User: My target is an HDOD domain-containing protein from Oxalobacteraceae, and my binder is a nanobody.

Target: MKTIRIPPRPSLLADVQQELSARDPDPRKLAKIIAHDVSLAASLMKLTNSSFFGLRLKASSVEHAVDLLGLNQCSLLLTGIIARQTISQGGASMARFWDFSTKRAQAMAYLARQMRACPTDLAHTFGLFCDIGVPLLMEKFPDYSKSMEKASRDFINSITDLEDLRFNANHAAVGSLLARTWGLPNEVSLAILLQHDYRSLQDRATEDSVRTLIALSLLAEYAIHKYHGEDVFAEWEKGGDIACHFLGLSQHEVEDRFEELHEMFNSTN

Starting nanobody: QVQLQESGGGLVQPGGSLRLSCAASGTTLSRYFVGWYRQAPGKERELVASIYVNGFAFYAESVEGRFTISRDNVKNTLYLQMNSLKPEDTAMYYCRDELRDSWGQGTQVTVSS

The predicted pose of the binder on its target:
Amino acid sequence: MKTIRIPPRPSLLADVQQELSARDPDPRKLAKIIAHDVSLAASLMKLTNSSFFGLRLKASSVEHAVDLLGLNQCSLLLTGIIARQTISQGGASMARFWDFSTKRAQAMAYLARQMRACPTDLAHTFGLFCDIGVPLLMEKFPDYSKSMEKASRDFINSITDLEDLRFNANHAAVGSLLARTWGLPNEVSLAILLQHDYRSLQDRATEDSVRTLIALSLLAEYAIHKYHGEDVFAEWEKGGDIACHFLGLSQHEVEDRFEELHEMFNSTN
Amino acid sequence: QVQLQESGGGLVQPGGSLRLSCAASGTTLSRYFVGWYRQAPGKERELVASIYVNGFAFYAESVEGRFTISRDNVKNTLYLQMNSLKPEDTAMYYCRDELRDSWGQGTQVTVSS
């Protein structure tokens, strides 16, 4: 029987979720939990004040950031930050993994806000978290990274179908299970599961919020690939037209959003 | 639409074994993860083990090597073989179909000297 370890829900995340579920949630107690962890506090402040979120006021403290974001939105963003702190590094490629995932989260937050497509915090957390199954599979399977490089260049077959054939597991399924066990919203878990099933964008039985996350993620990933000078992205060839149709975007509008994102990526450096 | 019924719990001495069953009815177990969670008094529910449709399984560190999850897609049933039981395994055990977000009503496991 093939097994993978799922890291337990971090106690810090459980504390945040417990406060949110209290009868009368207290923003000051949440701010105390966050402030007790210097790295978490710094990450939240940086995220709250990021141009990708576009908030009118800059947060001056952790308590101010919680007030600006709201308790539910803050809790969801904290989930992504804590996940990054918690998931063990699987080797030298983890820096590249988190760099790409951070850019995807930023791009999704911007796109969600600009288009009023879904809540900004939901988009950011999905963008950061949606590939979390990758480091878990890298830890289990020594040849995973090489196999995934090959699968990412396949213009015909689903990445997750190729993974299932080789490993009897795929990063979308594993990541979706982790998201569910850590208490993320059902729409996030389902969107992670379906992220490479572009037919779901045409399926009215799939919730609009789930389809929106999938479509925005594909758009964000394409923008990042173009930013790095990569002319061809196999997932865009498989799902790009369907995603644009779902979002109601012309090619001109896509190009405009990419120019805006690329300027924002340049300015954050 | 899927109804889940757990059975096989009971009182057992430390070091003993139990086998839990979860029968699904109404429809088949999903082609995704189905698993066992447990909730001890005063604690939140926690994942114990989960199994994918093709037999790929996850285990919590606290039970790895002692518990074995399995599914019989023909009988539409999920199992948990629990060996080398410890007092800290005492909890209500729940079956869950992750895709359908469906829970059983639970079966009590009590490990006491």

What does the site look like?

Model: With each chain numbered sequentially, rather than by an antibody scheme, the site combines the target's N-terminal loop, including I4 and I6, with a helical surface carrying A173, V174, L177 and R180. The nanobody's CDR2 spans both, while CDR1 and CDR3 meet the helices. All structures and binding effects here are computed, not measured, and may be mistaken.

User: Would F58Y in the nanobody help or hurt the interaction?

Model: It is predicted to help greatly, and this mutant becomes the template, the best design so far and the base for further mutations. In CDR2, phenylalanine contacts target I4, I6, V174 and L177, while the more polar tyrosine keeps only I6 and L177. That alone doesn't explain the gain, though new contacts elsewhere, including a salt bridge from binder R31 to target D161, may contribute.

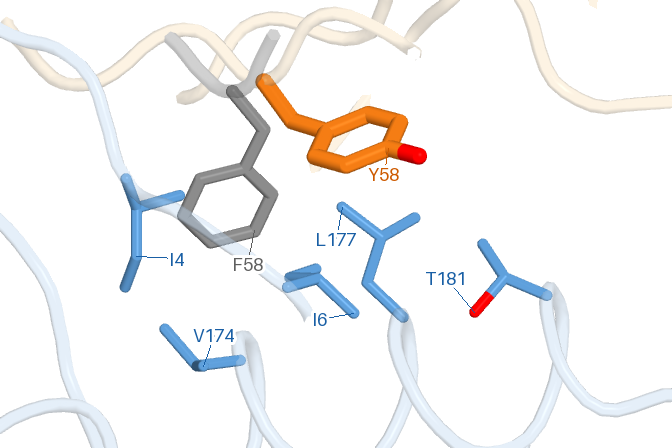
F58Y, with the old side chain gray, the new one orange, and target residues including I4, I6 and L177 blue. In every panel, a dashed line is a polar contact in that particular model; the description keeps to bonds found in a majority of the models.

User: Is A57L with N replacing L at 99, L99N, a gain-of-affinity pair?

Model: Yes, predicted affinity improves, and both mutations enter the template. L57 keeps the backbone hydrogen bonds to target K2 and I4, and its longer side chain reaches target M1. In CDR3, N99 largely gives up leucine's contact with target L193. The added packing may help, but neither mutation is tested alone.

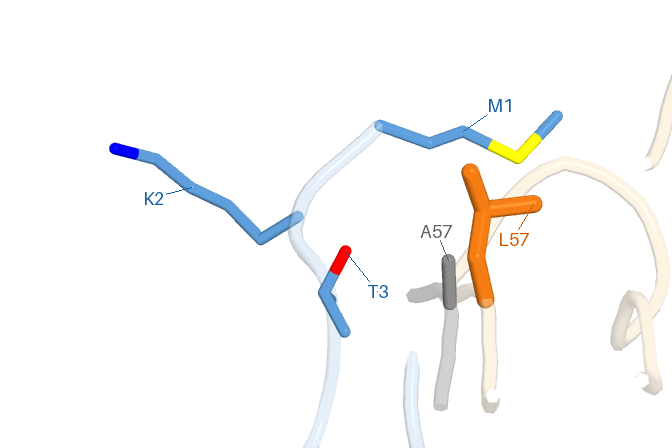
A57L beside target M1, K2 and T3.

User: Tell me whether F33L, Y52F and F56M together improve affinity.

Model: Yes, modelled affinity improves greatly, making this the template. L33 in CDR1 still rests on target A173 and L177 but leaves L193. Position 52 trades hydrogen bonds to target D164 and N170 for contacts with I4, V174 and L177, so losing the hydroxyl plausibly lets the ring settle into a nonpolar patch. M56 shifts from target A173 and V174 toward K2, T3 and K140. The credit belongs to the set.

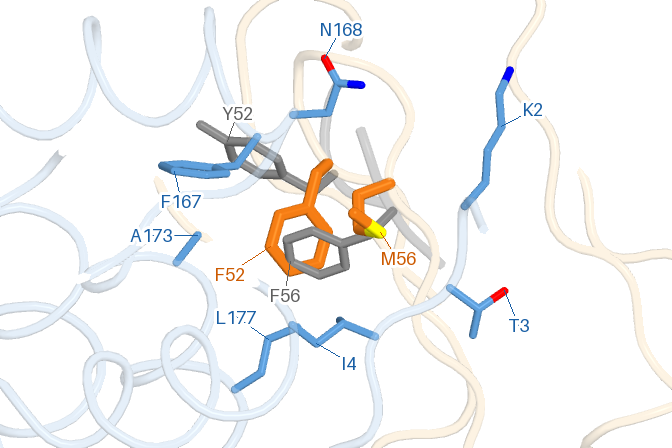
F56M and Y52F among target residues including I4, A173 and L177.

User: What happens to affinity when G55A, Y58V and N99I are introduced?

Model: Predicted affinity falls sharply, so the template stands. Position 55 still only grazes the target, V58 retains target I6 and L177, and I99 adds target L194 to the L193 contact that N99 makes in this template. However, binder F52 loses target I4. A small, branched valine may support the neighboring packing poorly, though its effect isn't isolated.

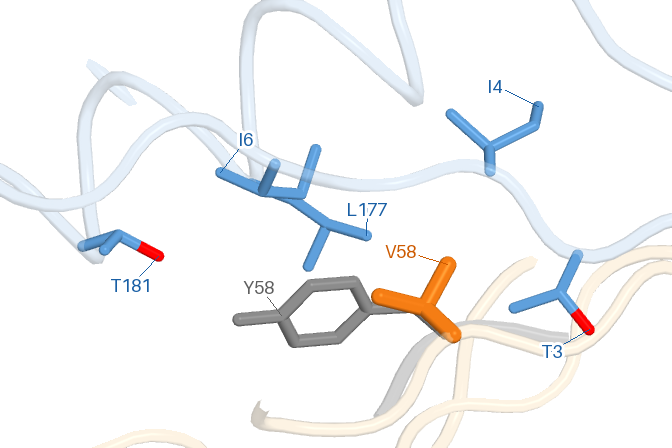
Y58V near target I4, I6 and L177.

User: Does combining S50F, F52M and E98Q sacrifice binding strength?

Model: Yes, much of the predicted strength is sacrificed. In the template, S50 touches target L177, F52 covers the nonpolar patch, and E98 forms a salt bridge with target R180. The mutant cannot be placed reliably, so crowding at 50 and the loss of the ring and charge are only possible causes.

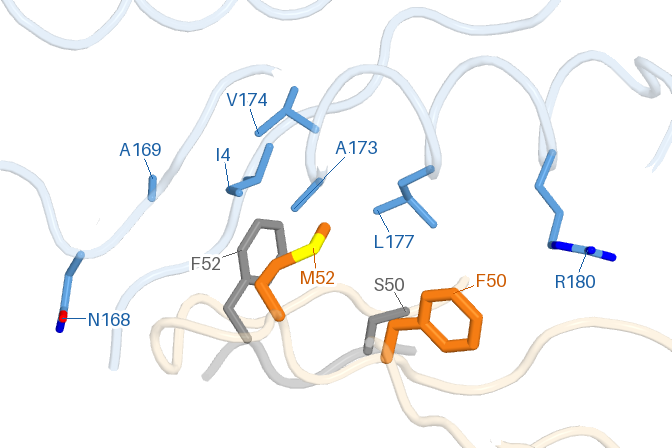
F52M and S50F with target I4, L177 and R180.

User: Would L57R, Y58P and N99S help or hurt?

Model: They are expected to hurt badly. Position 57 exchanges its backbone pairing with target K2 and I4 for a hydrogen bond to T3. P58 only brushes target I6 and L177, and S99 retreats from target L193. Proline restricts the backbone and lacks an amide hydrogen, so it may distort the paired strand.

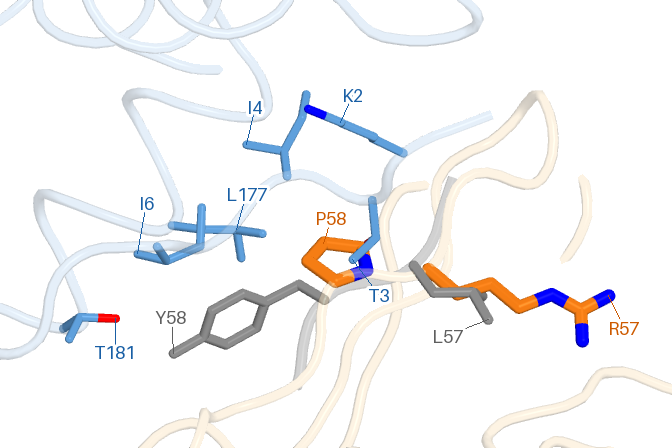
Y58P and L57R alongside target K2, T3, I4 and I6.

User: Is the mutant with L33I, L57I and R96D a gain in affinity?

Model: No, computed affinity is greatly reduced. The template's L33 contacts target A173 and L177, its L57 pairs with the target's N-terminal loop, and its R96 hydrogen-bonds to target N186. Aspartate at 96 might seem a better neighbor for target R180, but no dependable binding arrangement emerges, so contacts cannot explain the loss.

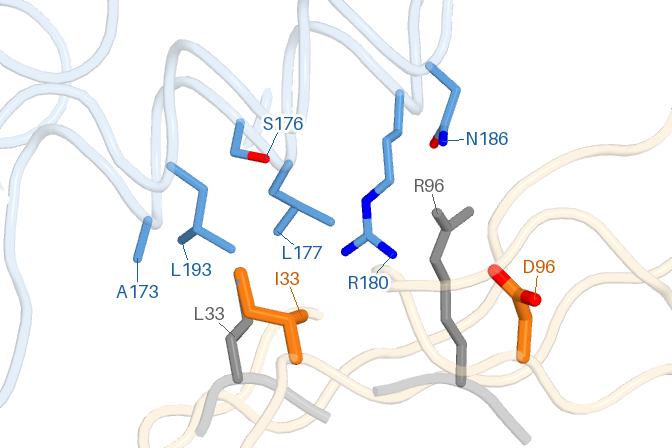
L33I and R96D with target A173, L177, R180 and N186.

User: Can you tell me whether M56F alone improves affinity?

Model: No, predicted affinity is steady, and the template keeps methionine. Phenylalanine retains target K2, T3, I4, K140 and A169 and adds F141 and N168. Either hydrophobic side chain seems adequate, and the wider contact brings no evident benefit.

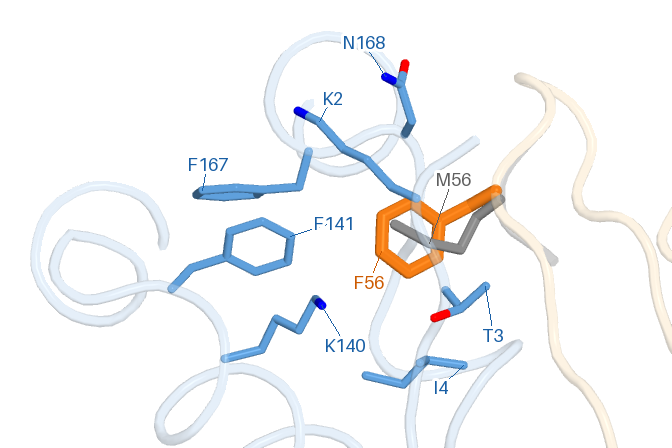
M56F among target I4, K140, F141 and N168.

User: What happens to affinity with L57Y and R96L?

Model: It holds steady in the prediction, and neither mutation is kept. Y57 preserves the backbone bonds to target K2 and I4. L96 removes a positive charge near target R180 but forfeits the hydrogen bond to N186, effects that may cancel. Binder Y58 also loses target L177.

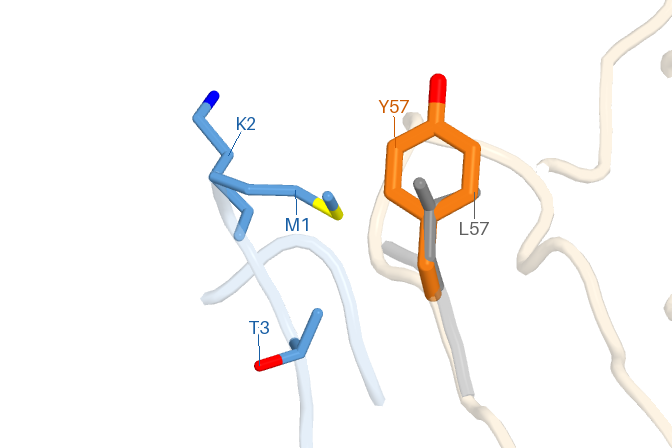
L57Y next to target M1, K2 and T3.

User: Do L33W, F52Y and L57E sacrifice binding strength?

Model: Yes, modelled strength drops steeply. W33 gains a hydrogen bond to the backbone of target A173, and E57 a salt bridge with target K2. Yet Y52 keeps only A173 of the target patch that phenylalanine covers. The hydroxyl or the bulky tryptophan may displace the ring, at a cost the new polar bonds don't repay.

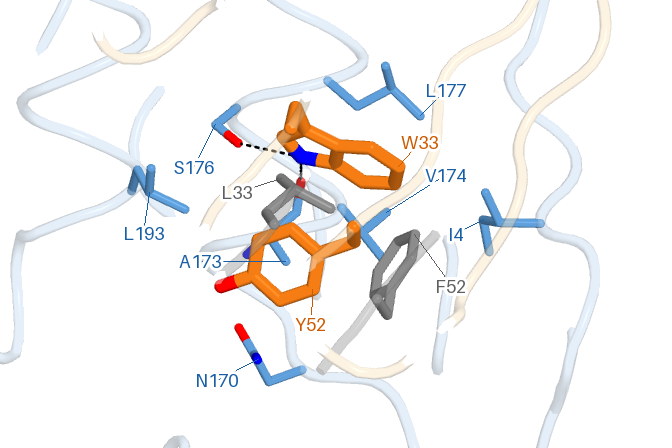
F52Y and L33W facing target I4, A173, V174 and L177.

User: Would D101N help or hurt the interaction?

Model: Neither, really, according to the prediction, so D101 stays. Asparagine still lies against target L190. It loses the hydrogen bond to target N186 but removes a negative charge near target E207, plausibly an even trade.

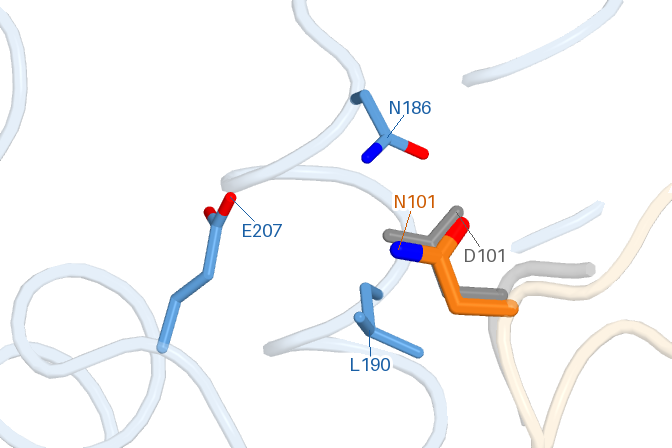
D101N with target N186, L190 and E207.

User: Is N54G a gain-of-affinity substitution?

Model: No, computed affinity is essentially unchanged, and the template stays. Asparagine hydrogen-bonds to the backbone of target D164 and touches N168. With glycine, the binder backbone at 54 and 56 bonds to target N168 instead, which may compensate for the missing side chain.

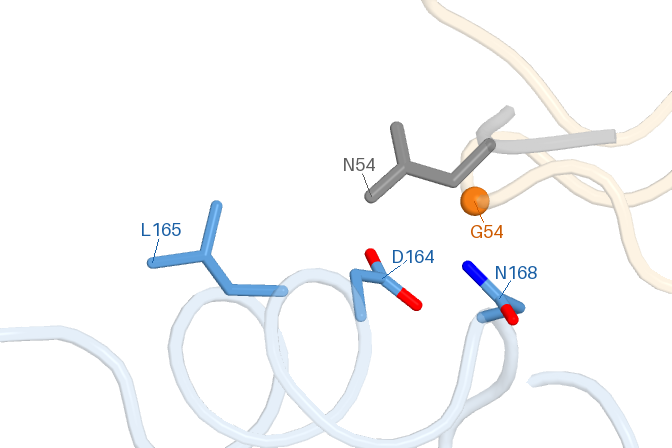
N54G near target D164, L165 and N168.

User: Tell me whether L57S improves affinity.

Model: No, expected affinity is steady, and leucine remains. Serine makes the same backbone hydrogen bonds to target K2 and I4. This suggests that, in this template, position 57 works mainly through its backbone.

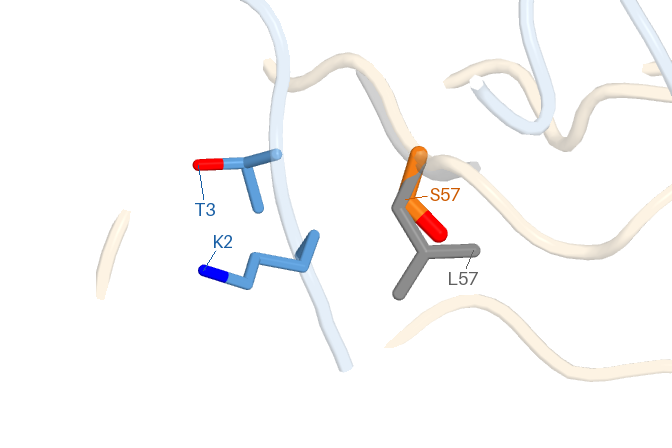
L57S beside target K2 and T3.

User: What happens when M56F, N99L and D101N are introduced together?

Model: Predicted affinity falls a long way. F56 lacks methionine's contacts with target K2 and K140, L99 moves from target L193 to L190, and N101 touches target N186 without the hydrogen bond. Binder L33 also loses target A173 and L177. Since M56F and D101N are each neutral alone, the likely cause is N99L or the combination.

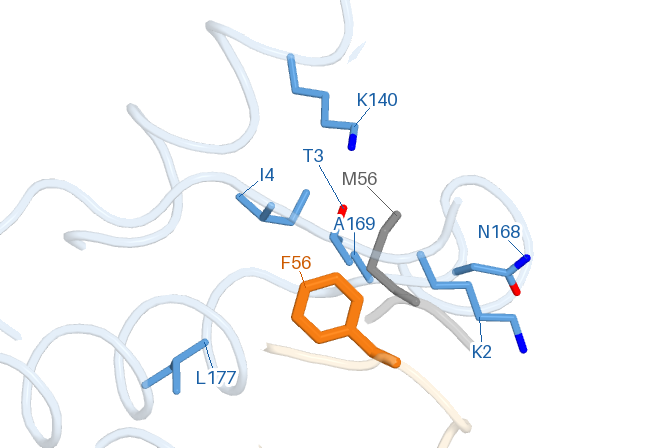
M56F with target K2, T3, I4, K140 and A169.

User: Does F52S with E98D sacrifice binding strength?

Model: Yes, a large loss is predicted. D98 keeps the salt bridge to target R180 and adds further contact with it, whereas S52 has no consistent contact with the target. Leaving the nonpolar patch uncovered is the likelier cause, though the mutations aren't separated.

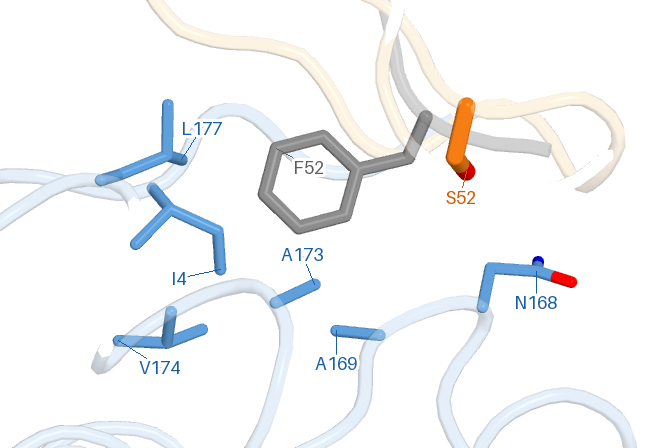
F52S opposite target I4, A169, A173, V174 and L177.

User: Would S50F, G55D and L57H help or hurt?

Model: They are predicted to hurt. Their own contacts change little: position 50 still meets target L177, 55 skims target K2, and 57 keeps its backbone pairing. However, binder L33 loses target L177, and binder M56 loses target A169. The larger ring at 50 may push its neighbors out of place.

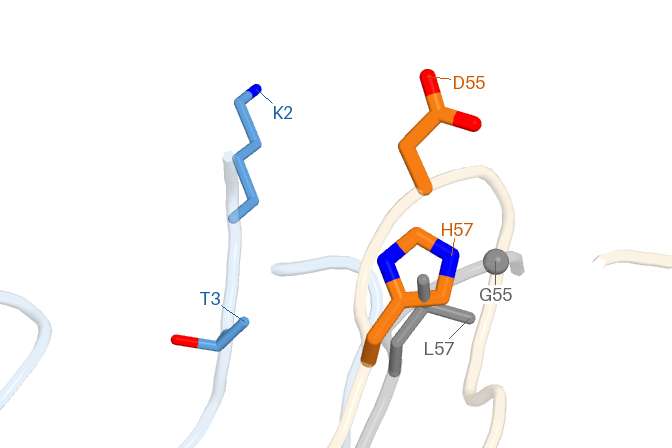
L57H and G55D beside target K2 and T3.

User: Which design is best overall?

Model: It is the template carrying F33L, Y52F, F56M, A57L, F58Y and L99N. It is predicted to bind far better than the starting nanobody, with a confidently modelled interface.

Final nanobody: QVQLQESGGGLVQPGGSLRLSCAASGTTLSRYLVGWYRQAPGKERELVASIFVNGMLYYAESVEGRFTISRDNVKNTLYLQMNSLKPEDTAMYYCRDENRDSWGQGTQVTVSS

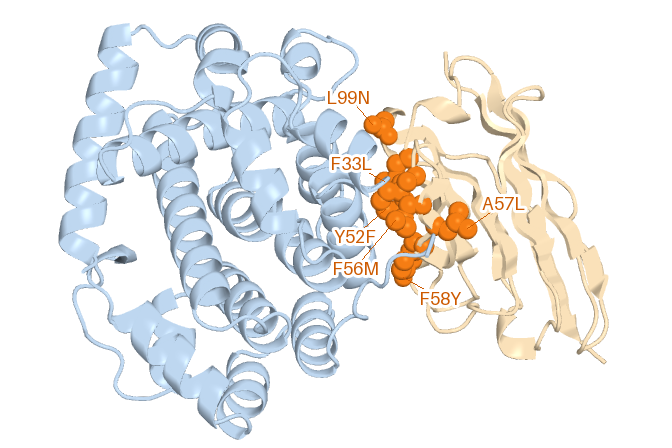
The final complex, with the target pale blue, the binder pale orange, and side chains that differ from the start as orange spheres.

User: What does this target want from a binder?

Model: The predictions favor hydrophobic coverage of target I4, A169, A173, V174 and L177, mainly from CDR2. On the binder, that means phenylalanine at 52, supported by leucine at 33, tyrosine at 58, and methionine or phenylalanine at 56. Position 57 supplies backbone pairing with target K2 and I4, and accepts leucine, serine or tyrosine.

Around this core, the best design has salt bridges from binder E44 and E98 to target R9 and R180, respectively. Binder positions 54 and 101 each tolerate the single change tried.

The predictions disfavor mutants with serine or methionine at 52, tyrosine there alongside tryptophan at 33, valine or proline at 58, or phenylalanine at 50. Those warnings come from combined mutations, so individual blame is uncertain. Overall, they favor preserving the nonpolar core and backbone pairing over adding polar bonds at their expense.